Designing a minibinder against TsaE

The target is the tRNA threonylcarbamoyladenosine biosynthesis protein TsaE from Dethiobacter alkaliphilus.

Target sequence: MEHVIYTHSEEETEQVAAELGKSLFPGAVVLLQGDLGAGKTVFARGVGQGLGVATHIQSPTFTLMNAHQGRIPFYHFDLYRLESEEELFELGMEEYLDGDGVSLLEWAEKFPEYFTLPVLQVTIEVLSATKRRLVLRAEAGPYEQVITALAAGGTKR

Starting binder sequence: GPLTPAEREKMRETIEALFRRGKKTFFLMIRAGDSDEKVYRHADKHVAFALRYAGSDAELRRLVLDSAAQLYRDLEAEMRKVAAERAAQ

Every structure and outcome here is a prediction, with no affinity measurement behind it.

What does H46→R do in the binder's second helix? Result: the design ranks far lower. Histidine hydrogen-bonds to the target's T116 and rests against its L117, whereas with arginine no reliable pose emerges. A long, charged side chain may fit poorly against this uncharged patch. The starting design remains the parent.

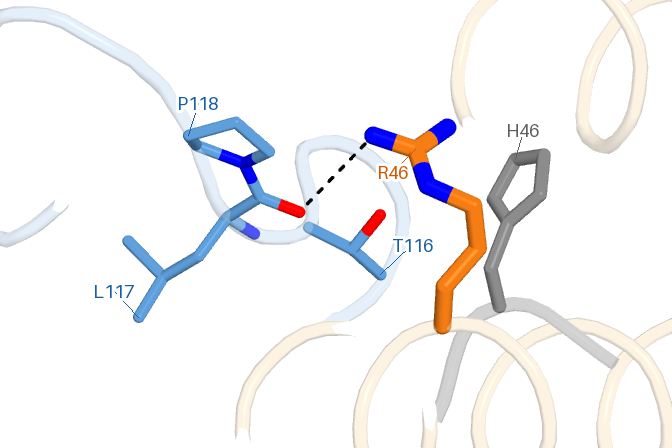
H46→R beside target T116, L117 and P118, with the old side chain gray, the new one orange and target residues blue. Each close-up shows one of several predicted models, with close polar atoms joined by dashes; a bond that most other predictions lack is treated as absent in the text.

How do F49→I and R52→A fare together on the same helix? Result: the modelled interaction gets weaker. Phenylalanine lies against target F89, Y114 and T116, but isoleucine reaches only T116. Alanine gives up arginine's salt bridge to target E85. Contacts also shift along the first helix, where binder R21 loses its salt bridge to target E94. Either mutation could be responsible, and both are dropped.

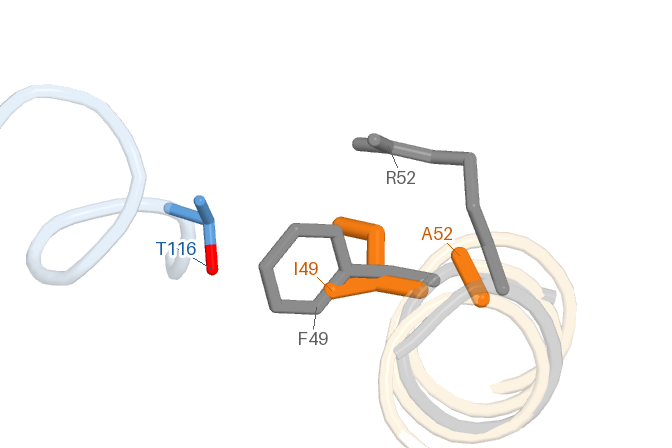
F49→I and R52→A near target T116, with the old binder laid onto the new pose.

What about K24→R, in the first helix? Result: the ranking is essentially unchanged. Lysine forms salt bridges with target D98 and D100 and hydrogen-bonds to the D98 backbone. Arginine keeps the D100 bridge and bonds to the G99 backbone instead, apparently an even trade. The parent keeps lysine.

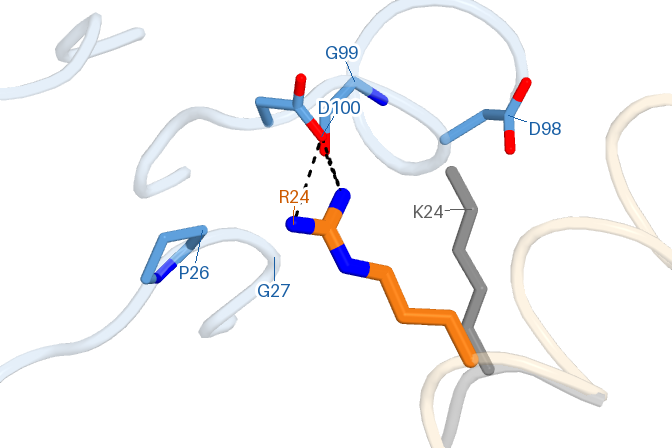
K24→R near target D98, G99 and D100.

How does the first helix respond to L18→M? Result: the calculation favors it. Leucine touches target E94, while methionine also reaches F89. Its flexible, unbranched side chain plausibly settles better against that aromatic ring. Elsewhere, binder T14 gains a hydrogen bond to target E95, and binder L28 meets target P142. This design becomes the parent.

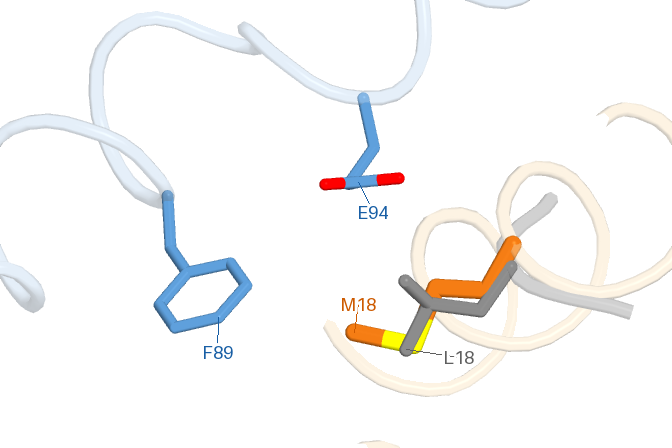
L18→M with target F89 and E94.

What follows from A50→I in the second helix? Result: the design ranks about level with the parent. Neither residue makes a lasting contact with the target, so the extra hydrophobic bulk seems to have nothing to engage. Binder T14 and A17 lose contacts with target E95 and E94 respectively, at no evident cost. Alanine stays.

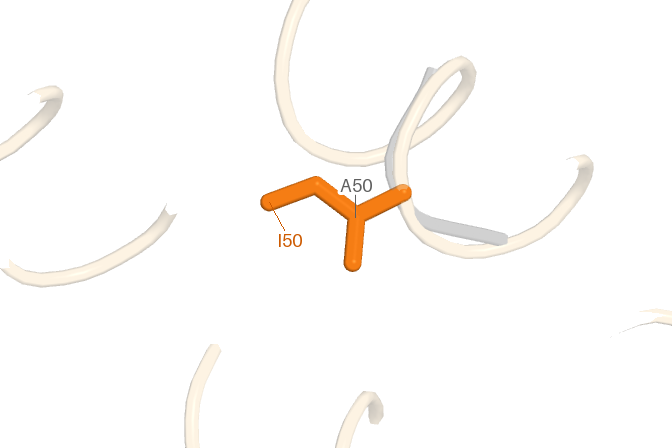
A50→I, with no target residue close enough to be drawn.

What does K24→R do now that the parent carries M18? Result: the calculation again has no preference. Arginine once more exchanges lysine's bonds to target D98 for a hydrogen bond to the G99 backbone, while still pairing with D100. Either positive side chain seems acceptable beside this acidic loop, and lysine is retained.

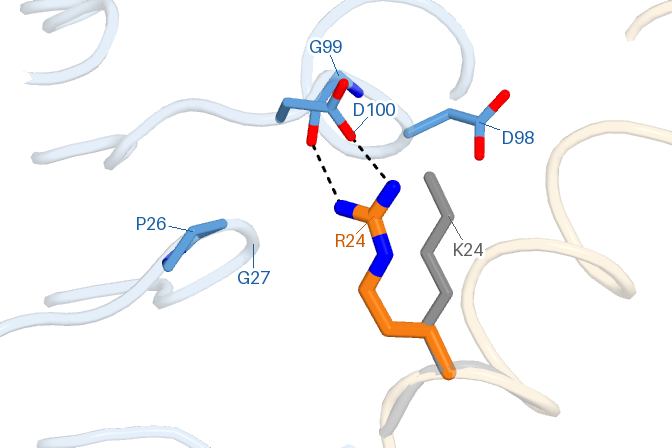
K24→R in the M18 design, near target D98, G99 and D100.

And F49→Y, which adds a hydroxyl to a ring on the second helix? Result: the modelled interaction stays about the same. Tyrosine preserves the packing with target F89, Y114 and T116, touches E113 and hydrogen-bonds to E85. Meanwhile binder R52 loses its salt bridge to E85, and binder T14 its bond to target E95. The gains and losses may cancel, and the parent stands.

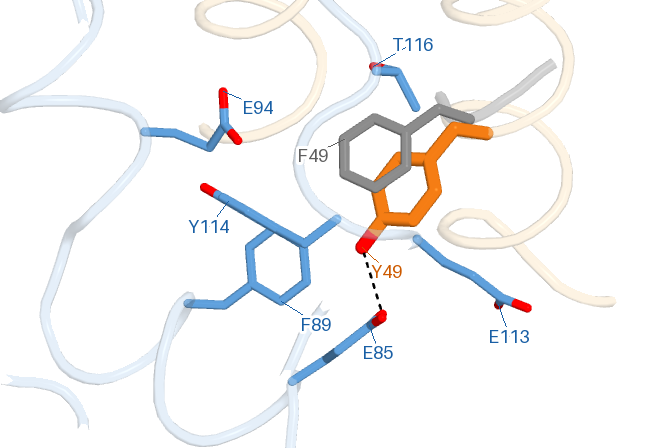
F49→Y among target E85, F89, E113, Y114 and T116.

How does R20→K in the first helix combine with K45→A in the second? Result: the pair is strongly disfavored. Lysine at 20 keeps arginine's packing and salt bridge with target D98, and alanine removes only a glancing contact with target T116. The T14 bond to target E95 and the L28 contact with target P142 also go. These modest changes do not explain so large a drop, and neither mutation is kept.

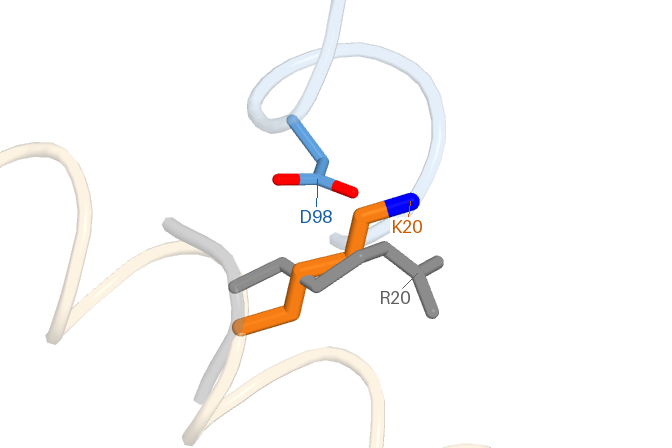
R20→K beside target D98.

What happens with K24→H? Result: the design ranks lower and is set aside. Histidine, shorter and mostly uncharged, loses lysine's bonds to target D98 and D100 and hydrogen-bonds to the backbone of target P26 instead. Those changes alone do not establish the cause.

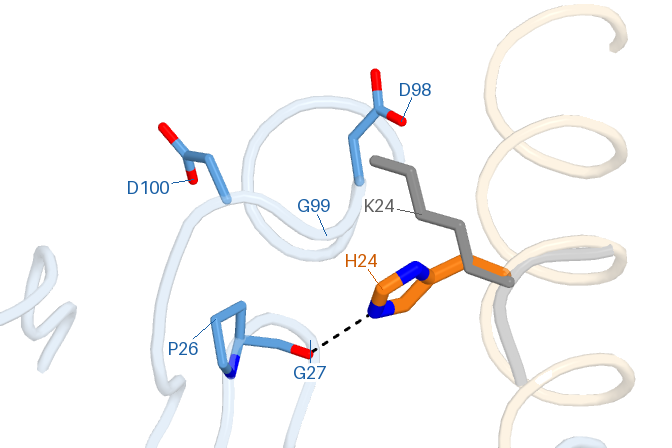
K24→H near target P26, D98 and D100.

Where does K38→R, in the second helix, leave the design? Result: the modelled interaction weakens. Arginine keeps lysine's hydrogen bond to the target's E139 backbone, adds packing with E139 and A140, and forms a salt bridge with E144. The contacts do not account for the decline, a reminder that a fuller set of interactions need not rank higher. Lysine stays.

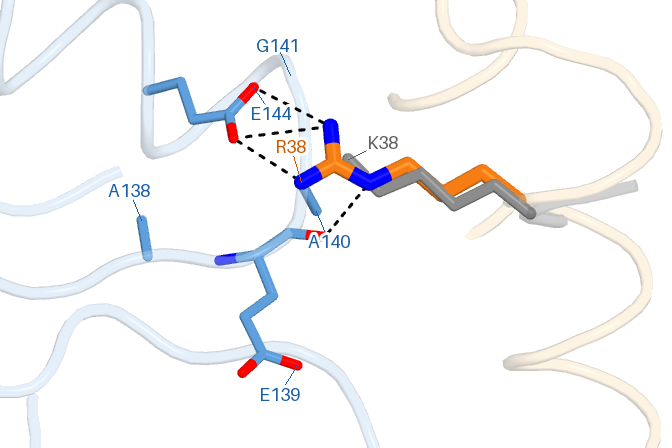
K38→R near target E139, A140 and E144.

What is the effect of A32→P, late in the first helix? Result: the design falls far below the parent. Alanine sits against target G141 and P142, but the proline variant has no dependable placement. Proline lacks the backbone hydrogen that helical bonding needs, so it may distort this end of the helix. It is not adopted.

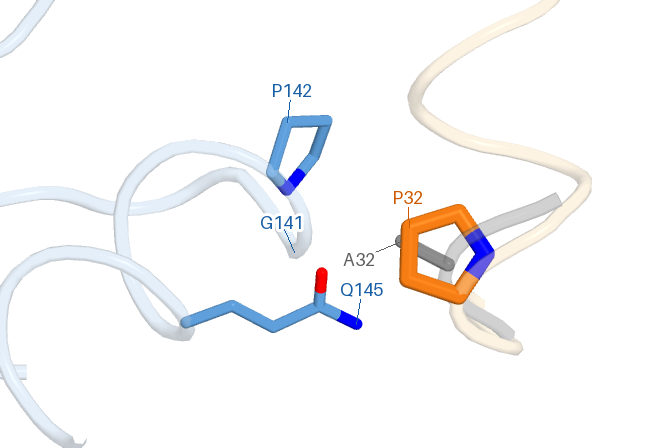
A32→P, laid onto the parent's pose, by target G141, P142 and Q145.

How about T14→N, earlier in that helix? Result: the calculation heavily disfavors it. Threonine nestles against target F89 and E94 and hydrogen-bonds to E95. With asparagine, the binder cannot be placed with confidence. Asparagine can still form hydrogen bonds, but lacks the methyl group that may suit the F89 ring. Threonine is retained.

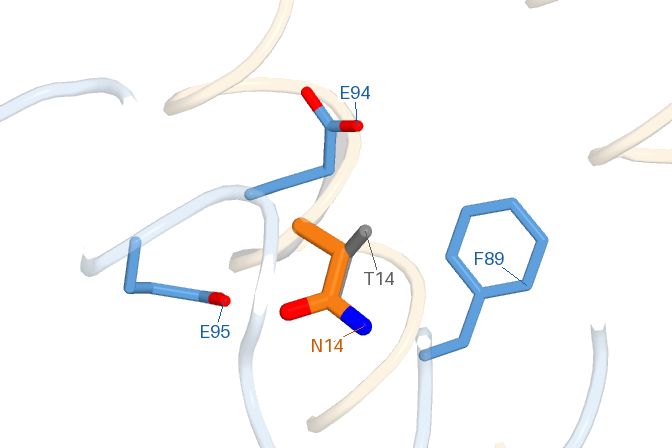
T14→N, laid onto the parent's pose, near target F89, E94 and E95.

What do H42→W and F49→Y do together in the second helix? Result: the modelled interaction gets stronger. Histidine at 42 touches only target P118, while tryptophan's broad ring spreads across T116, L117, P118 and E139. Y49 keeps phenylalanine's packing and again bonds to target E85 as binder R52 lets go of it. Binder T25 now reaches target L117. Since F49→Y alone made no difference to this same parent, tryptophan is the likelier source of the gain, though the two may cooperate. Both are carried into the new parent.

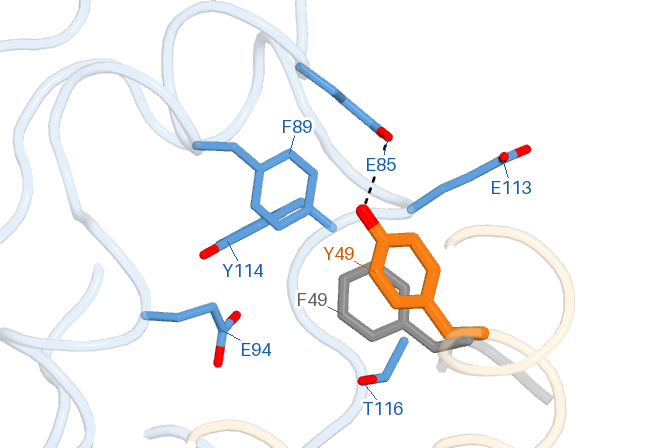
F49→Y in the design that also carries W42, among target E85, F89, Y114 and T116.

How does G22→A in the first helix fare alongside Y53→F in the second? Result: the design ranks lower. Glycine only grazes target L117, whereas alanine presses against it, and binder T25 loses its own contact there. Phenylalanine at 53 meets target F89 just as tyrosine does. Crowding near L117 or the missing hydroxyl could be at fault, and the pair is discarded.

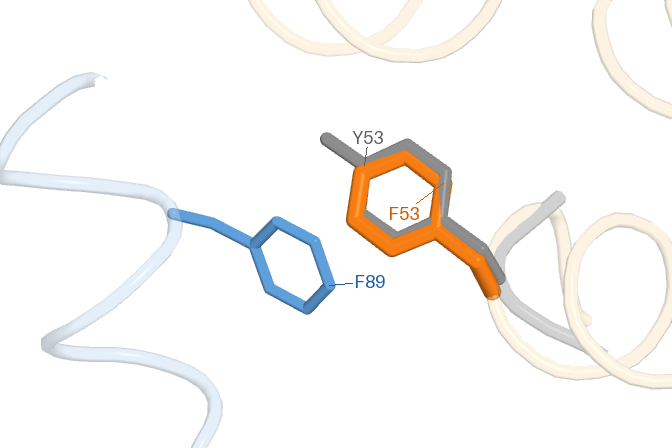
Y53→F beside target F89.

What if Y53→F is paired with M29→D in the first helix? Result: the ranking drops sharply, and the parent is kept. Methionine lies on target P118, A140 and P142, and Y53 on target F89, but the variant yields no trustworthy pose. The previous design held a pose with F53, so suspicion falls on aspartate, a short, charged residue on a nonpolar surface. It is not tested alone, however.

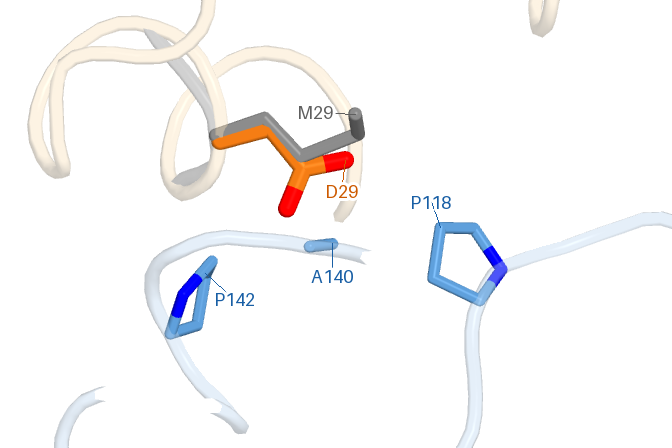
M29→D, laid onto the parent's pose, over target P118, A140 and P142.

What comes of A17→S in the first helix with D34→L in the loop between helices? Result: the modelled interaction becomes much weaker. Serine trades alanine's packing on target E94 for hydrogen bonds to the E94 backbone and to D98. Leucine removes a negative charge near target E144, but sacrifices aspartate's contact with A140 and hydrogen bond to the G141 backbone, and only brushes the target. Binder R20, T25 and L28 lose packing too. The backbone bond may matter more than the repulsion, but the mutations cannot be separated, and neither is kept.

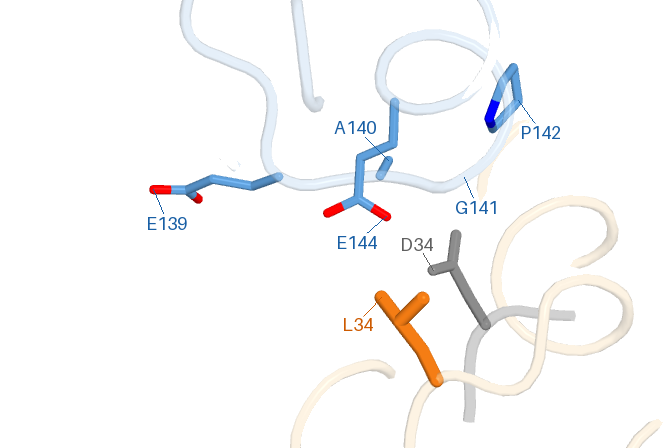
D34→L near target A140, G141 and E144.

How does an aromatic ring do at position 24, with K24→F? Result: the design ranks about the same, so lysine stays. Phenylalanine gives up the salt bridge and backbone bond to target D98 and leans on target P26. Positive charge therefore appears dispensable here, and its loss alone is unlikely to explain the histidine result.

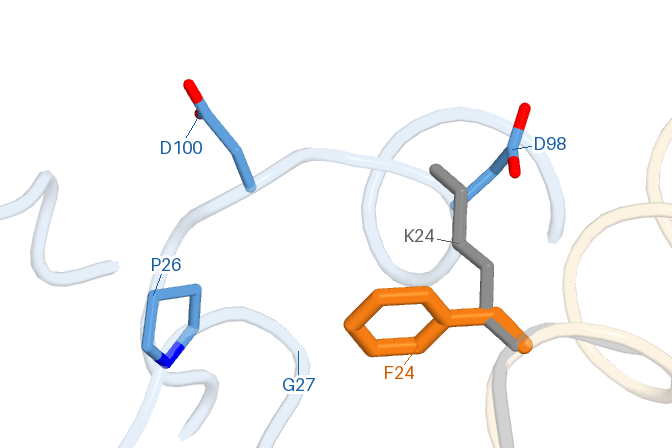
K24→F near target P26, D98 and D100.

What does M29→F do in the first helix? Result: it is strongly disfavored and is not kept. Phenylalanine retains methionine's contacts with target P118, A140 and P142 and adds Y143, while binder T25 loses touch with P118. The rigid ring may disturb neighboring packing, though the contacts hardly explain the size of the fall. Taken with the aspartate design, this suggests the site suits a side chain that is both nonpolar and flexible.

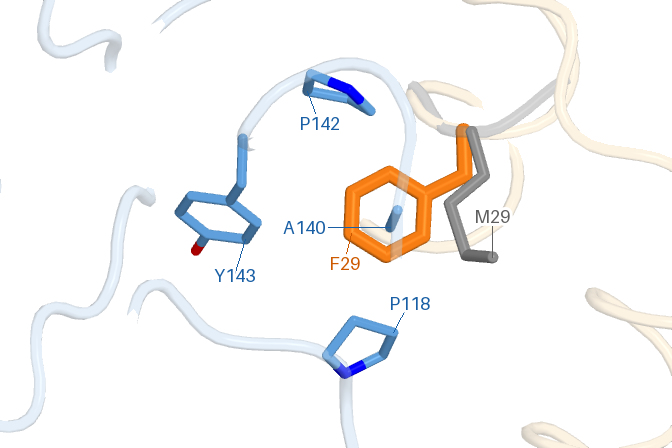
M29→F against target P118, A140, P142 and Y143.

The best design overall carries L18→M, H42→W and F49→Y. It ranks far higher than the start, and its interface is predicted with confidence.

Final binder sequence: GPLTPAEREKMRETIEAMFRRGKKTFFLMIRAGDSDEKVYRWADKHVAYALRYAGSDAELRRLVLDSAAQLYRDLEAEMRKVAAERAAQ

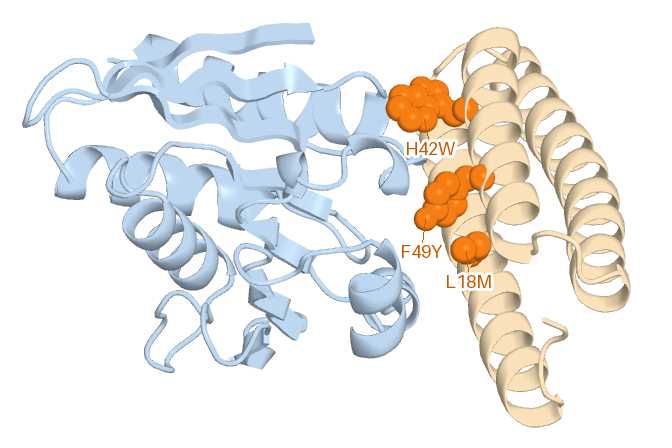
The final complex, with the target pale blue, the binder pale orange and the side chains that differ from the start as orange spheres.

So what does TsaE want from a binder? The predictions favor close, largely nonpolar packing in three places. Around target F89, they favor threonine at binder position 14 and methionine at 18, with aromatic rings at 49 and 53; phenylalanine and tyrosine do equally well at 49. Along target T116 to P118, they favor histidine at 46 and, at least alongside Y49, tryptophan at 42. Over target P118 and A140 to P142, they favor flexible methionine at 29, with alanine at 32.

Polar contacts border these patches in the model. Binder R20 and R21 pair with target D98 and E94, while binder D34 and K38 bond to the target backbone at G141 and E139. Position 24 accepts lysine, arginine or phenylalanine, and extra bulk at 50 brings nothing.

The calculations argue against arginine at 46 or 38, proline at 32, asparagine at 14, histidine at 24, and phenylalanine or probably aspartate at 29. Changes at 17, 20, 22, 34, 45, 52 and 53 are disfavored only in pairs, so their individual costs remain unknown. Throughout, added contacts are not enough by themselves, and the predicted gains come with larger or more adaptable hydrophobic side chains at positions already touching the target.